Mutating a minibinder against a viral coil containing protein

The target was a coil containing protein from unclassified Caudoviricetes, possibly a single domain of it.

Target sequence: MSKDYKITTNIPHFNLTRFSGGISKGVCLNITKYVSYYESHGLRLTYKEVLQLKESMINFLRNNKGSEEACYQLEKGFTLETKHVKTLITDLHIYLNDPIHK

Starting minibinder sequence: SLSASEILDLLVNIFGDPDYDEEFKLRRALAVIRSAADRFSRSDRREIERRVRRAGPSPSALSQVRAAVRRLA

Predicted structure:
Amino acid sequence: MSKDYKITTNIPHFNLTRFSGGISKGVCLNITKYVSYYESHGLRLTYKEVLQLKESMINFLRNNKGSEEACYQLEKGFTLETKHVKTLITDLHIYLNDPIHK
Amino acid sequence: SLSASEILDLLVNIFGDPDYDEEFKLRRALAVIRSAADRFSRSDRREIERRVRRAGPSPSALSQVRAAVRRLA
């Protein structure tokens, strides 16, 4: 049974959905980029992969001293402006610290 | 892990975003504050209140942020 709740991020054409896969395996985070009405591309991330992504984005912010001109490449074809990196970090931080993982 | 300064930047970003309603912003802000409570000094807590107030939340939302910050002392 898919549980639970969704986070809607303010990143154009992106949608974040988290759900529980059952009692033991943890909670997955889907990051979906909508390319068109009929086409989307998604990343399904485990807890560990979300942690790694968050750390990578934090390092990006630190290495660029908060420059708004820098862009983070989430993966090929998924580029985020610095303000959207901050928004995504916020949502990933909330995901990682959700008590559901304990 | 996030520093107190970095967390403050996230909180300002949350409340400064015109595309989210305030209830959604508040839930995110409270979750961030609670997840990092052990990293805030007393001066950090005062700075959180000051920066969030400058971001322009309603008095009710500001009151809830203040309460969350003060309960985690």

All structures and effects on binding described here were computed, and none was measured.

Introducing Ala68Leu into the binder decreased its predicted affinity for the target. Ala68 lay in the fourth helix and made no lasting contact with the target, yet the leucine variant could not be placed reliably in the complex. The contacts did not explain this, although a larger side chain may have disturbed the binder's own packing. The starting design remained the parent sequence, against which each variant was compared until another replaced it.

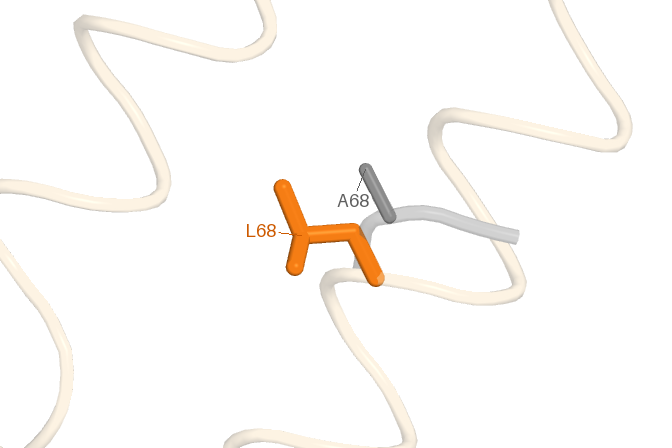
Ala68Leu is shown with the old side chain in gray and the new one in orange; target residues, blue in the close-ups, are too distant to appear here. In every panel, a dashed line is a polar contact in that particular model; the description keeps to bonds found in a majority of the models.

Within the binder, the Leu2Tyr change greatly decreased modelled affinity. Leu2, in the loop before the first helix, had packed against the target's Lys54, Ile58 and His93. With tyrosine there, no dependable binding arrangement emerged. A rigid aromatic ring ending in a hydroxyl group probably fitted this patch less well than a compact aliphatic side chain, and leucine was retained.

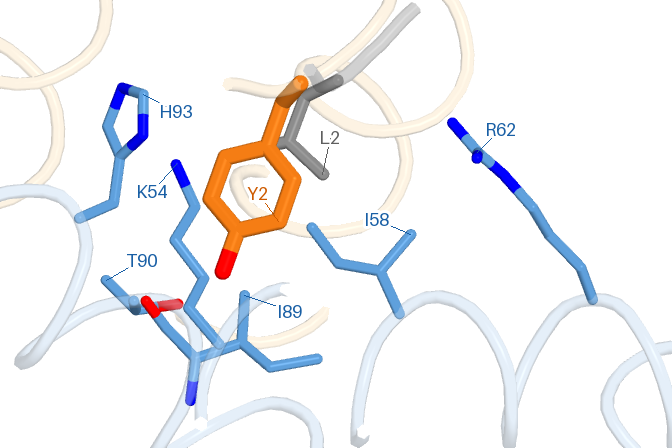
Leu2Tyr is overlaid on the earlier design's pose, near target residues including Lys54, Ile58 and His93.

As a result of Asn13Thr, predicted affinity toward the target was lost. Asn13, in the first helix, had rested against the target's Lys86 and formed a hydrogen bond with its Thr87, whereas the variant's position on the target was uncertain. Threonine can also form hydrogen bonds, but it is shorter and branches next to the backbone, so it may have been unable to reach the same partner. The mutation was dropped.

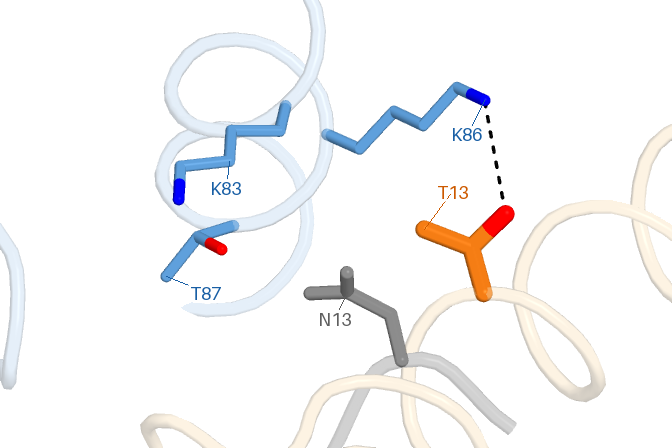
Asn13Thr is shown with target residues Lys83, Lys86 and Thr87.

In terms of binding the target, Arg28Phe was predicted to make the binder far inferior to the parent sequence. Arg28, in the second helix, had formed a salt bridge with the target's Asp91 while packing against its Ile94. Phenylalanine offered a nonpolar surface but no charge, and the complex could no longer be modelled with confidence. Leaving Asp91 without its partner was a likely cause, and arginine stayed.

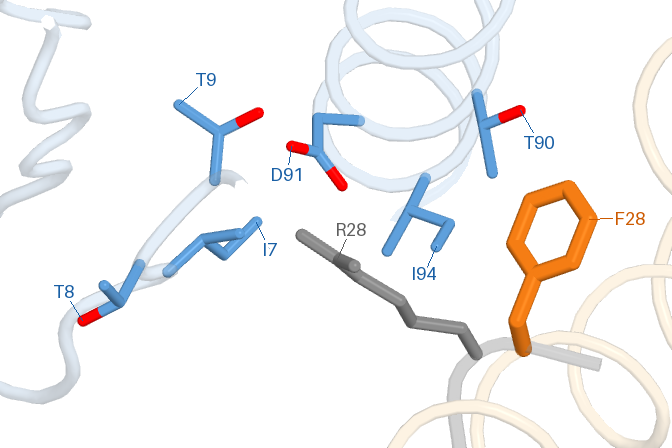
Arg28Phe is overlaid on the earlier design's pose, near target residues including Thr90, Asp91 and Ile94.

The Arg28Leu variant's computed affinity was far lower than that of the parent sequence. Leucine is smaller than phenylalanine and well suited to a helix, but it too gave no reliable complex and was rejected. This suggested that the trouble went beyond aromatic bulk, since neither residue could replace the salt bridge to the target's Asp91.

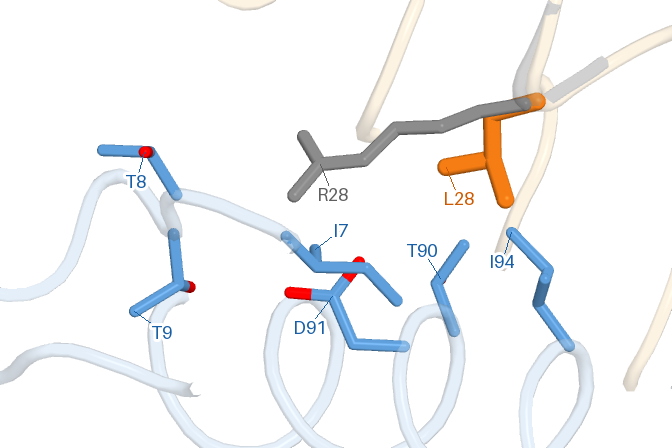
Arg28Leu is superimposed on the earlier design's pose, with Thr90, Asp91 and Ile94 among the target residues drawn.

Introducing Arg28Met into the binder sharply decreased its predicted affinity. Methionine is long, flexible and unbranched, making it a fair mimic of arginine's hydrocarbon stem without the charged tip. Even so, the binder found no well-defined place on the target. The stem alone appeared insufficient beside the target's Asp91 and Ile94, and the parent sequence was unchanged.

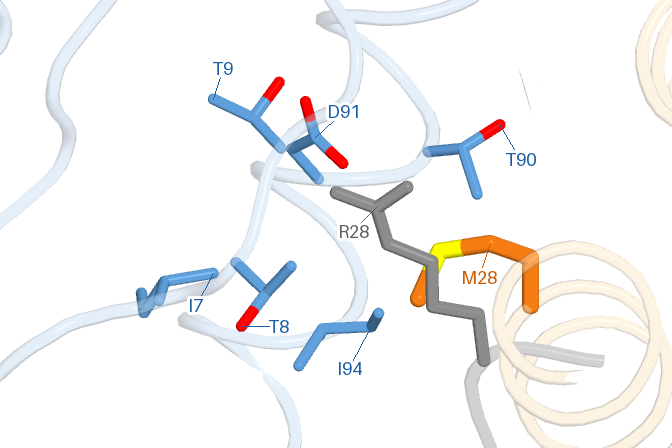
Arg28Met is shown near target residues including Thr90, Asp91 and Ile94.

Within the binder, the Glu6Ile change greatly increased modelled affinity. Glu6, in the first helix, had formed a salt bridge with the target's Arg62; isoleucine instead packed against the target's Ile58. Elsewhere, the binder's Leu2 lost contact with Lys54 and Ile58, and its Ser35 lost contact with Asn97. Covering a hydrophobic residue was presumably worth more than these losses, since a salt bridge near the edge of an interface competes with water and often contributes little. This variant became the parent sequence.

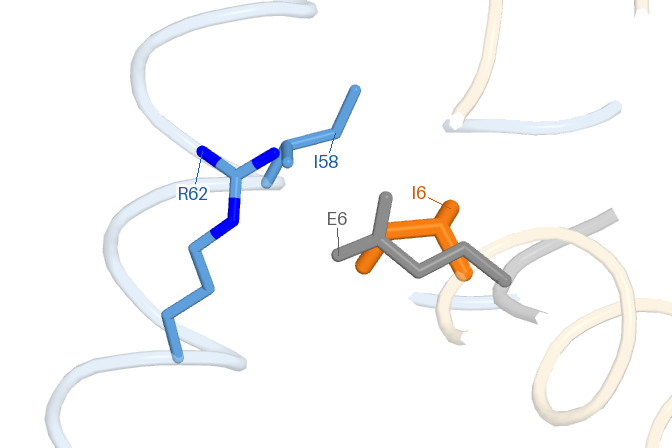
Glu6Ile is shown with target residues Ile58 and Arg62.

As a result of Asn13His, much of the predicted affinity was lost. In the new parent sequence, Asn13 still lay against the target's Lys86 and hydrogen bonded to its Thr87, but the histidine variant had no trustworthy bound structure and was discarded. Together with the threonine result, this implied that polarity alone was not enough, and that the size and geometry of the asparagine amide mattered.

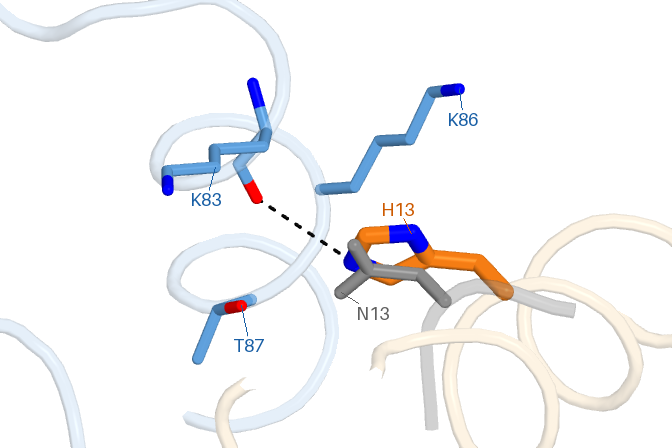
Asn13His is shown beside target residues Lys83, Lys86 and Thr87.

In terms of binding the target, Leu2Tyr, now in the Ile6 background, was predicted to make the binder far inferior to the parent sequence. By this stage Leu2 packed only against the target's His93, yet replacing it again left the binding mode unresolved. Its reduced contact had apparently not freed the position to accept a large ring, so leucine was kept.

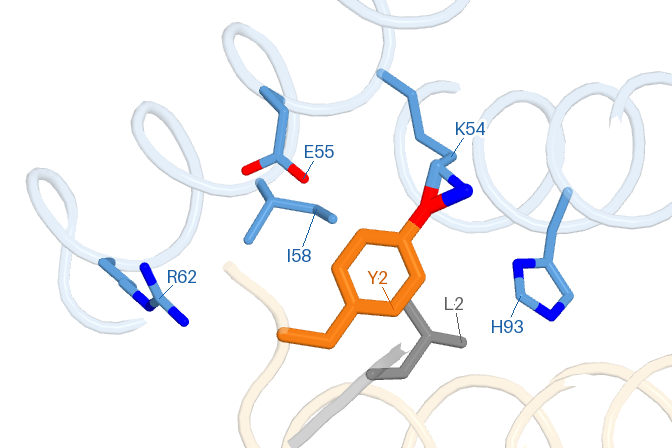
Leu2Tyr is shown among target residues including Lys54, Ile58 and His93.

The Arg28Met variant's computed affinity, also in the Ile6 background, was far lower than that of the parent sequence. Here Arg28 packed against the target's Thr90 as well as Ile94 and kept its salt bridge to Asp91. Methionine once more produced no convincing complex and was not adopted. The improvement at position 6 seemingly could not compensate for removing the arginine.

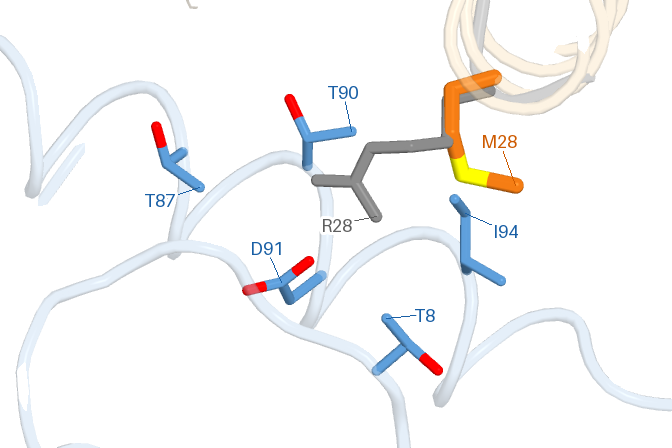
Arg28Met is laid onto the earlier design's pose, near target residues including Thr90, Asp91 and Ile94.

Introducing Leu2Ser into the binder greatly decreased its predicted affinity. Serine is small and polar, with little surface to reproduce leucine's packing against the target's His93, and the variant's placement was unreliable. Because both a larger and a smaller residue had fared poorly, crowding alone seemed an unlikely explanation for this position's sensitivity. Leu2 remained.

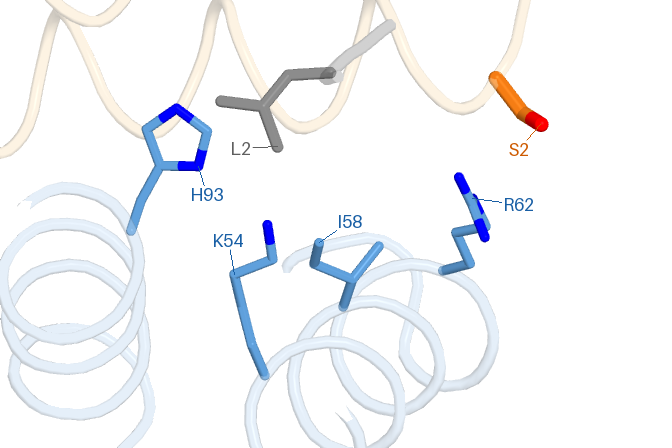
Leu2Ser is overlaid on the earlier design's pose, with target residues Lys54, Ile58, Arg62 and His93.

Within the binder, the Asp19Gln change did not appreciably alter modelled affinity. Asp19, in the loop between the first two helices, had no persistent contact with the target, while the longer, neutral glutamine reached the target's Asn10. A contact between flexible polar groups may offer little over their interactions with water. The mutation was not carried forward.

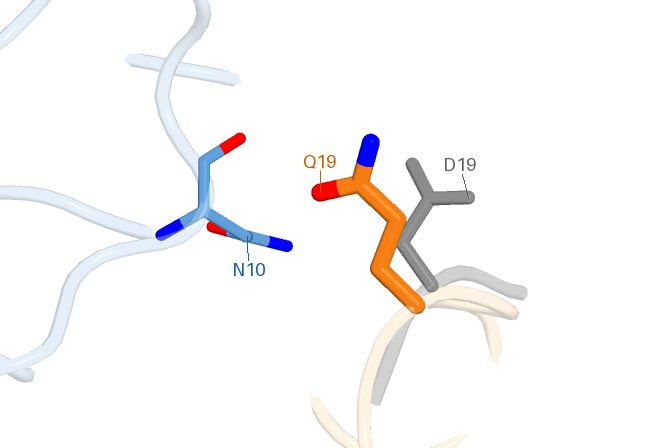
Asp19Gln is shown with target residue Asn10.

As a result of Arg28Glu, a large share of the predicted affinity was lost. Arginine's salt bridge and its packing against the target's Thr90 and Ile94 gave way to a complex that could not be defined with confidence. Glutamate would have brought a negative charge toward the target's Asp91, probably adding repulsion. Like every other replacement tried here, it lacked a positive charge, and it was set aside.

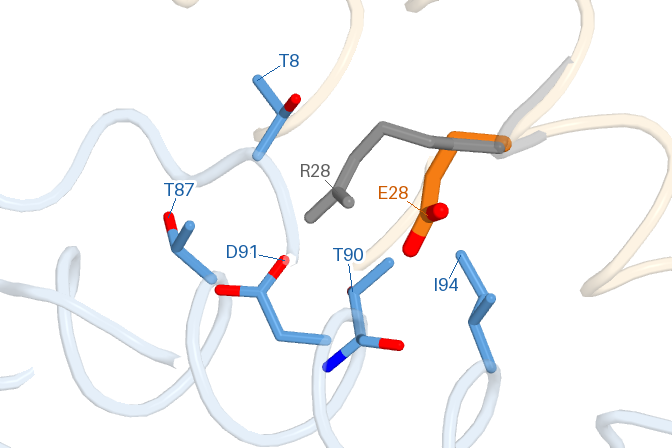
Arg28Glu is superimposed on the earlier design's pose, near target residues including Thr90, Asp91 and Ile94.

In terms of binding the target, Ser35Gly was predicted to make the binder superior to the parent sequence. Ser35, in the second helix, had both hydrogen bonded to and packed against the target's His93. Glycine only grazed that residue, but the backbone of the binder's Ala31, one helical turn away, gained a hydrogen bond to it. Removing the side chain may have let His93 settle closer to the helix, outweighing glycine's usual cost to helix stability. The parent sequence now carried Glu6Ile + Ser35Gly.

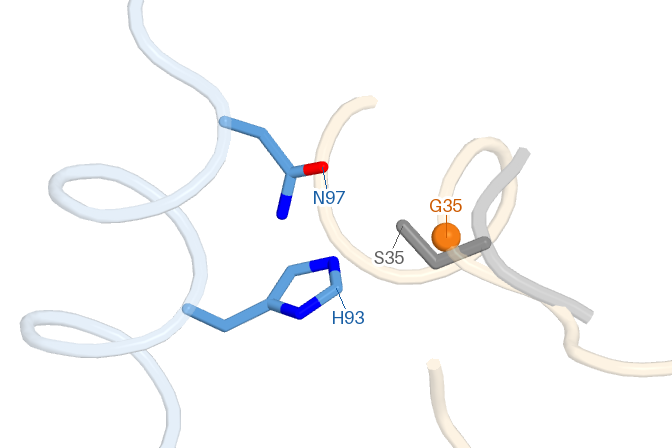
Ser35Gly is shown with target residues His93 and Asn97.

The Gly35Asn variant's computed affinity was far lower than that of the parent sequence. Asparagine packed against the target's His93 and Asn97, where glycine had made hardly any contact, but the hydrogen bond from the Ala31 backbone to His93 disappeared. The order of preference, glycine over serine and asparagine, suggested that leaving room for His93 mattered more than touching it. Gly35 was retained.

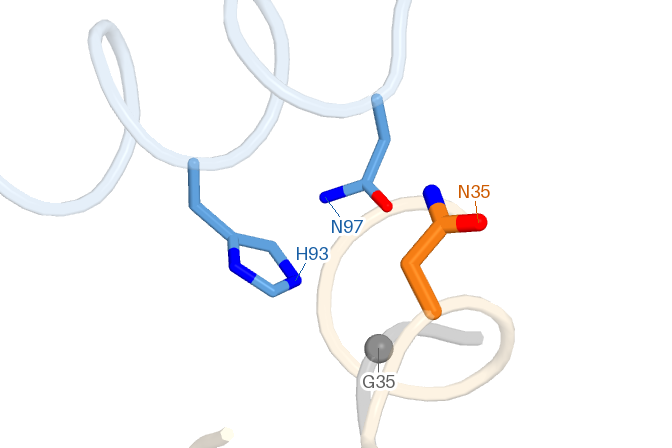
Gly35Asn is shown beside target residues His93 and Asn97.

Introducing Leu2Thr into the binder sharply decreased its predicted affinity. Threonine has a methyl group that serine lacks, but it is still shorter and more polar than the leucine that packed against the target's His93. No reliable bound arrangement was found, and the mutation was rejected. All the replacements tried here carried a hydroxyl group, so the position may have required leucine's nonpolar character, its shape, or both.

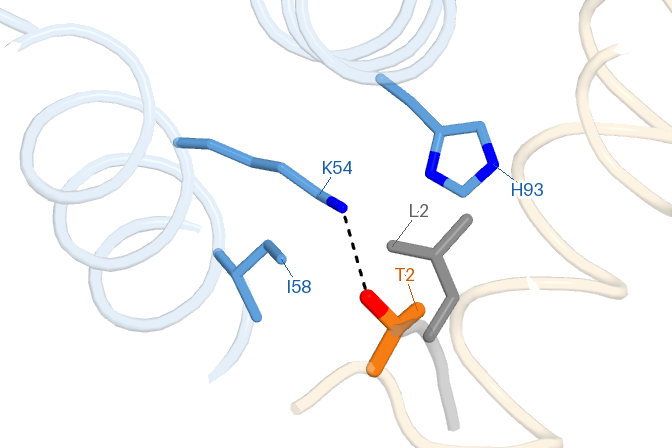
Leu2Thr is shown with target residues Lys54, Ile58 and His93.

Within the binder, the Tyr20Met change increased modelled affinity. Both residues packed against the target's Asn10 from the loop between the first two helices, so the local contact did not explain the gain. Elsewhere, the binder's Arg28 acquired a hydrogen bond to the backbone of the target's Thr87. The slimmer, more flexible methionine may have allowed a small adjustment that seated the arginine better. This mutation was kept.

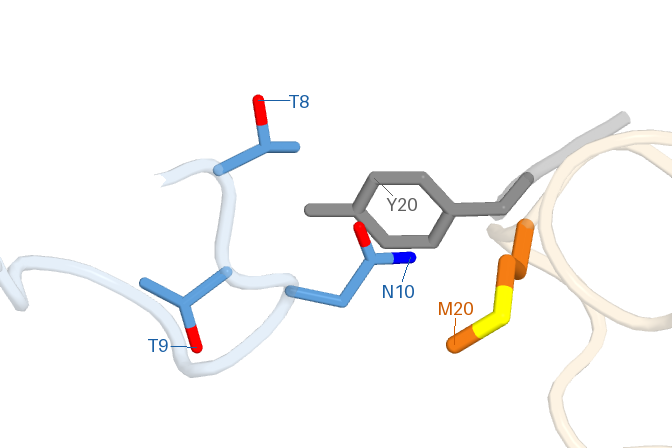
Tyr20Met is shown with target residues Thr8, Thr9 and Asn10.

The best design overall was Glu6Ile + Ser35Gly + Tyr20Met. It was predicted to bind far better than the starting design, and its interface was modelled with confidence.

Final minibinder sequence: SLSASIILDLLVNIFGDPDMDEEFKLRRALAVIRGAADRFSRSDRREIERRVRRAGPSPSALSQVRAAVRRLA

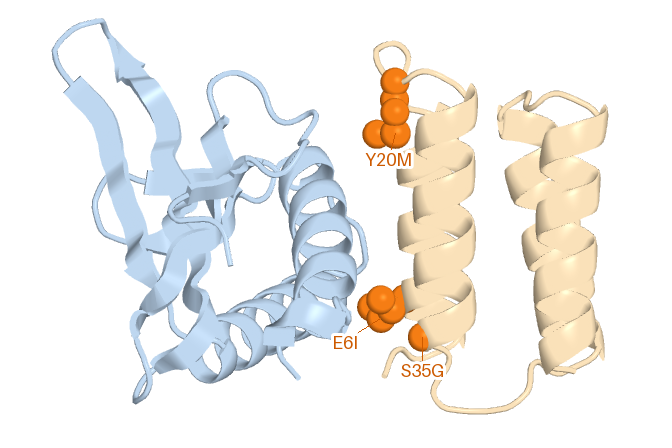
The whole final complex is shown with the target in pale blue, the binder in pale orange and the side chains that differ from the start as orange spheres.

Taken together, the predictions favored a binder with arginine at position 28, pairing with the target's Asp91, hydrogen bonding to the Thr87 backbone and packing against Thr90 and Ile94. They favored aliphatic side chains at positions 2 and 6, with leucine against the target's His93 and isoleucine against its Ile58, and asparagine at position 13 to meet Lys86 and Thr87. Glycine was preferred at position 35, where it appeared to give His93 access to the binder's Ala31 backbone, and methionine was preferred to tyrosine at position 20, beside the target's Asn10.

Further nonpolar packing came from the binder's Leu10 against Lys86 and Ile89, Phe24 against Thr8, Ala31 against Ile94 and Val32 against Thr90, although these positions were never varied. The predictions argued against nonpolar or acidic residues at position 28, hydroxyl-bearing residues at position 2, glutamate at position 6, threonine or histidine at position 13, added bulk at position 35, and leucine at position 68, away from the interface.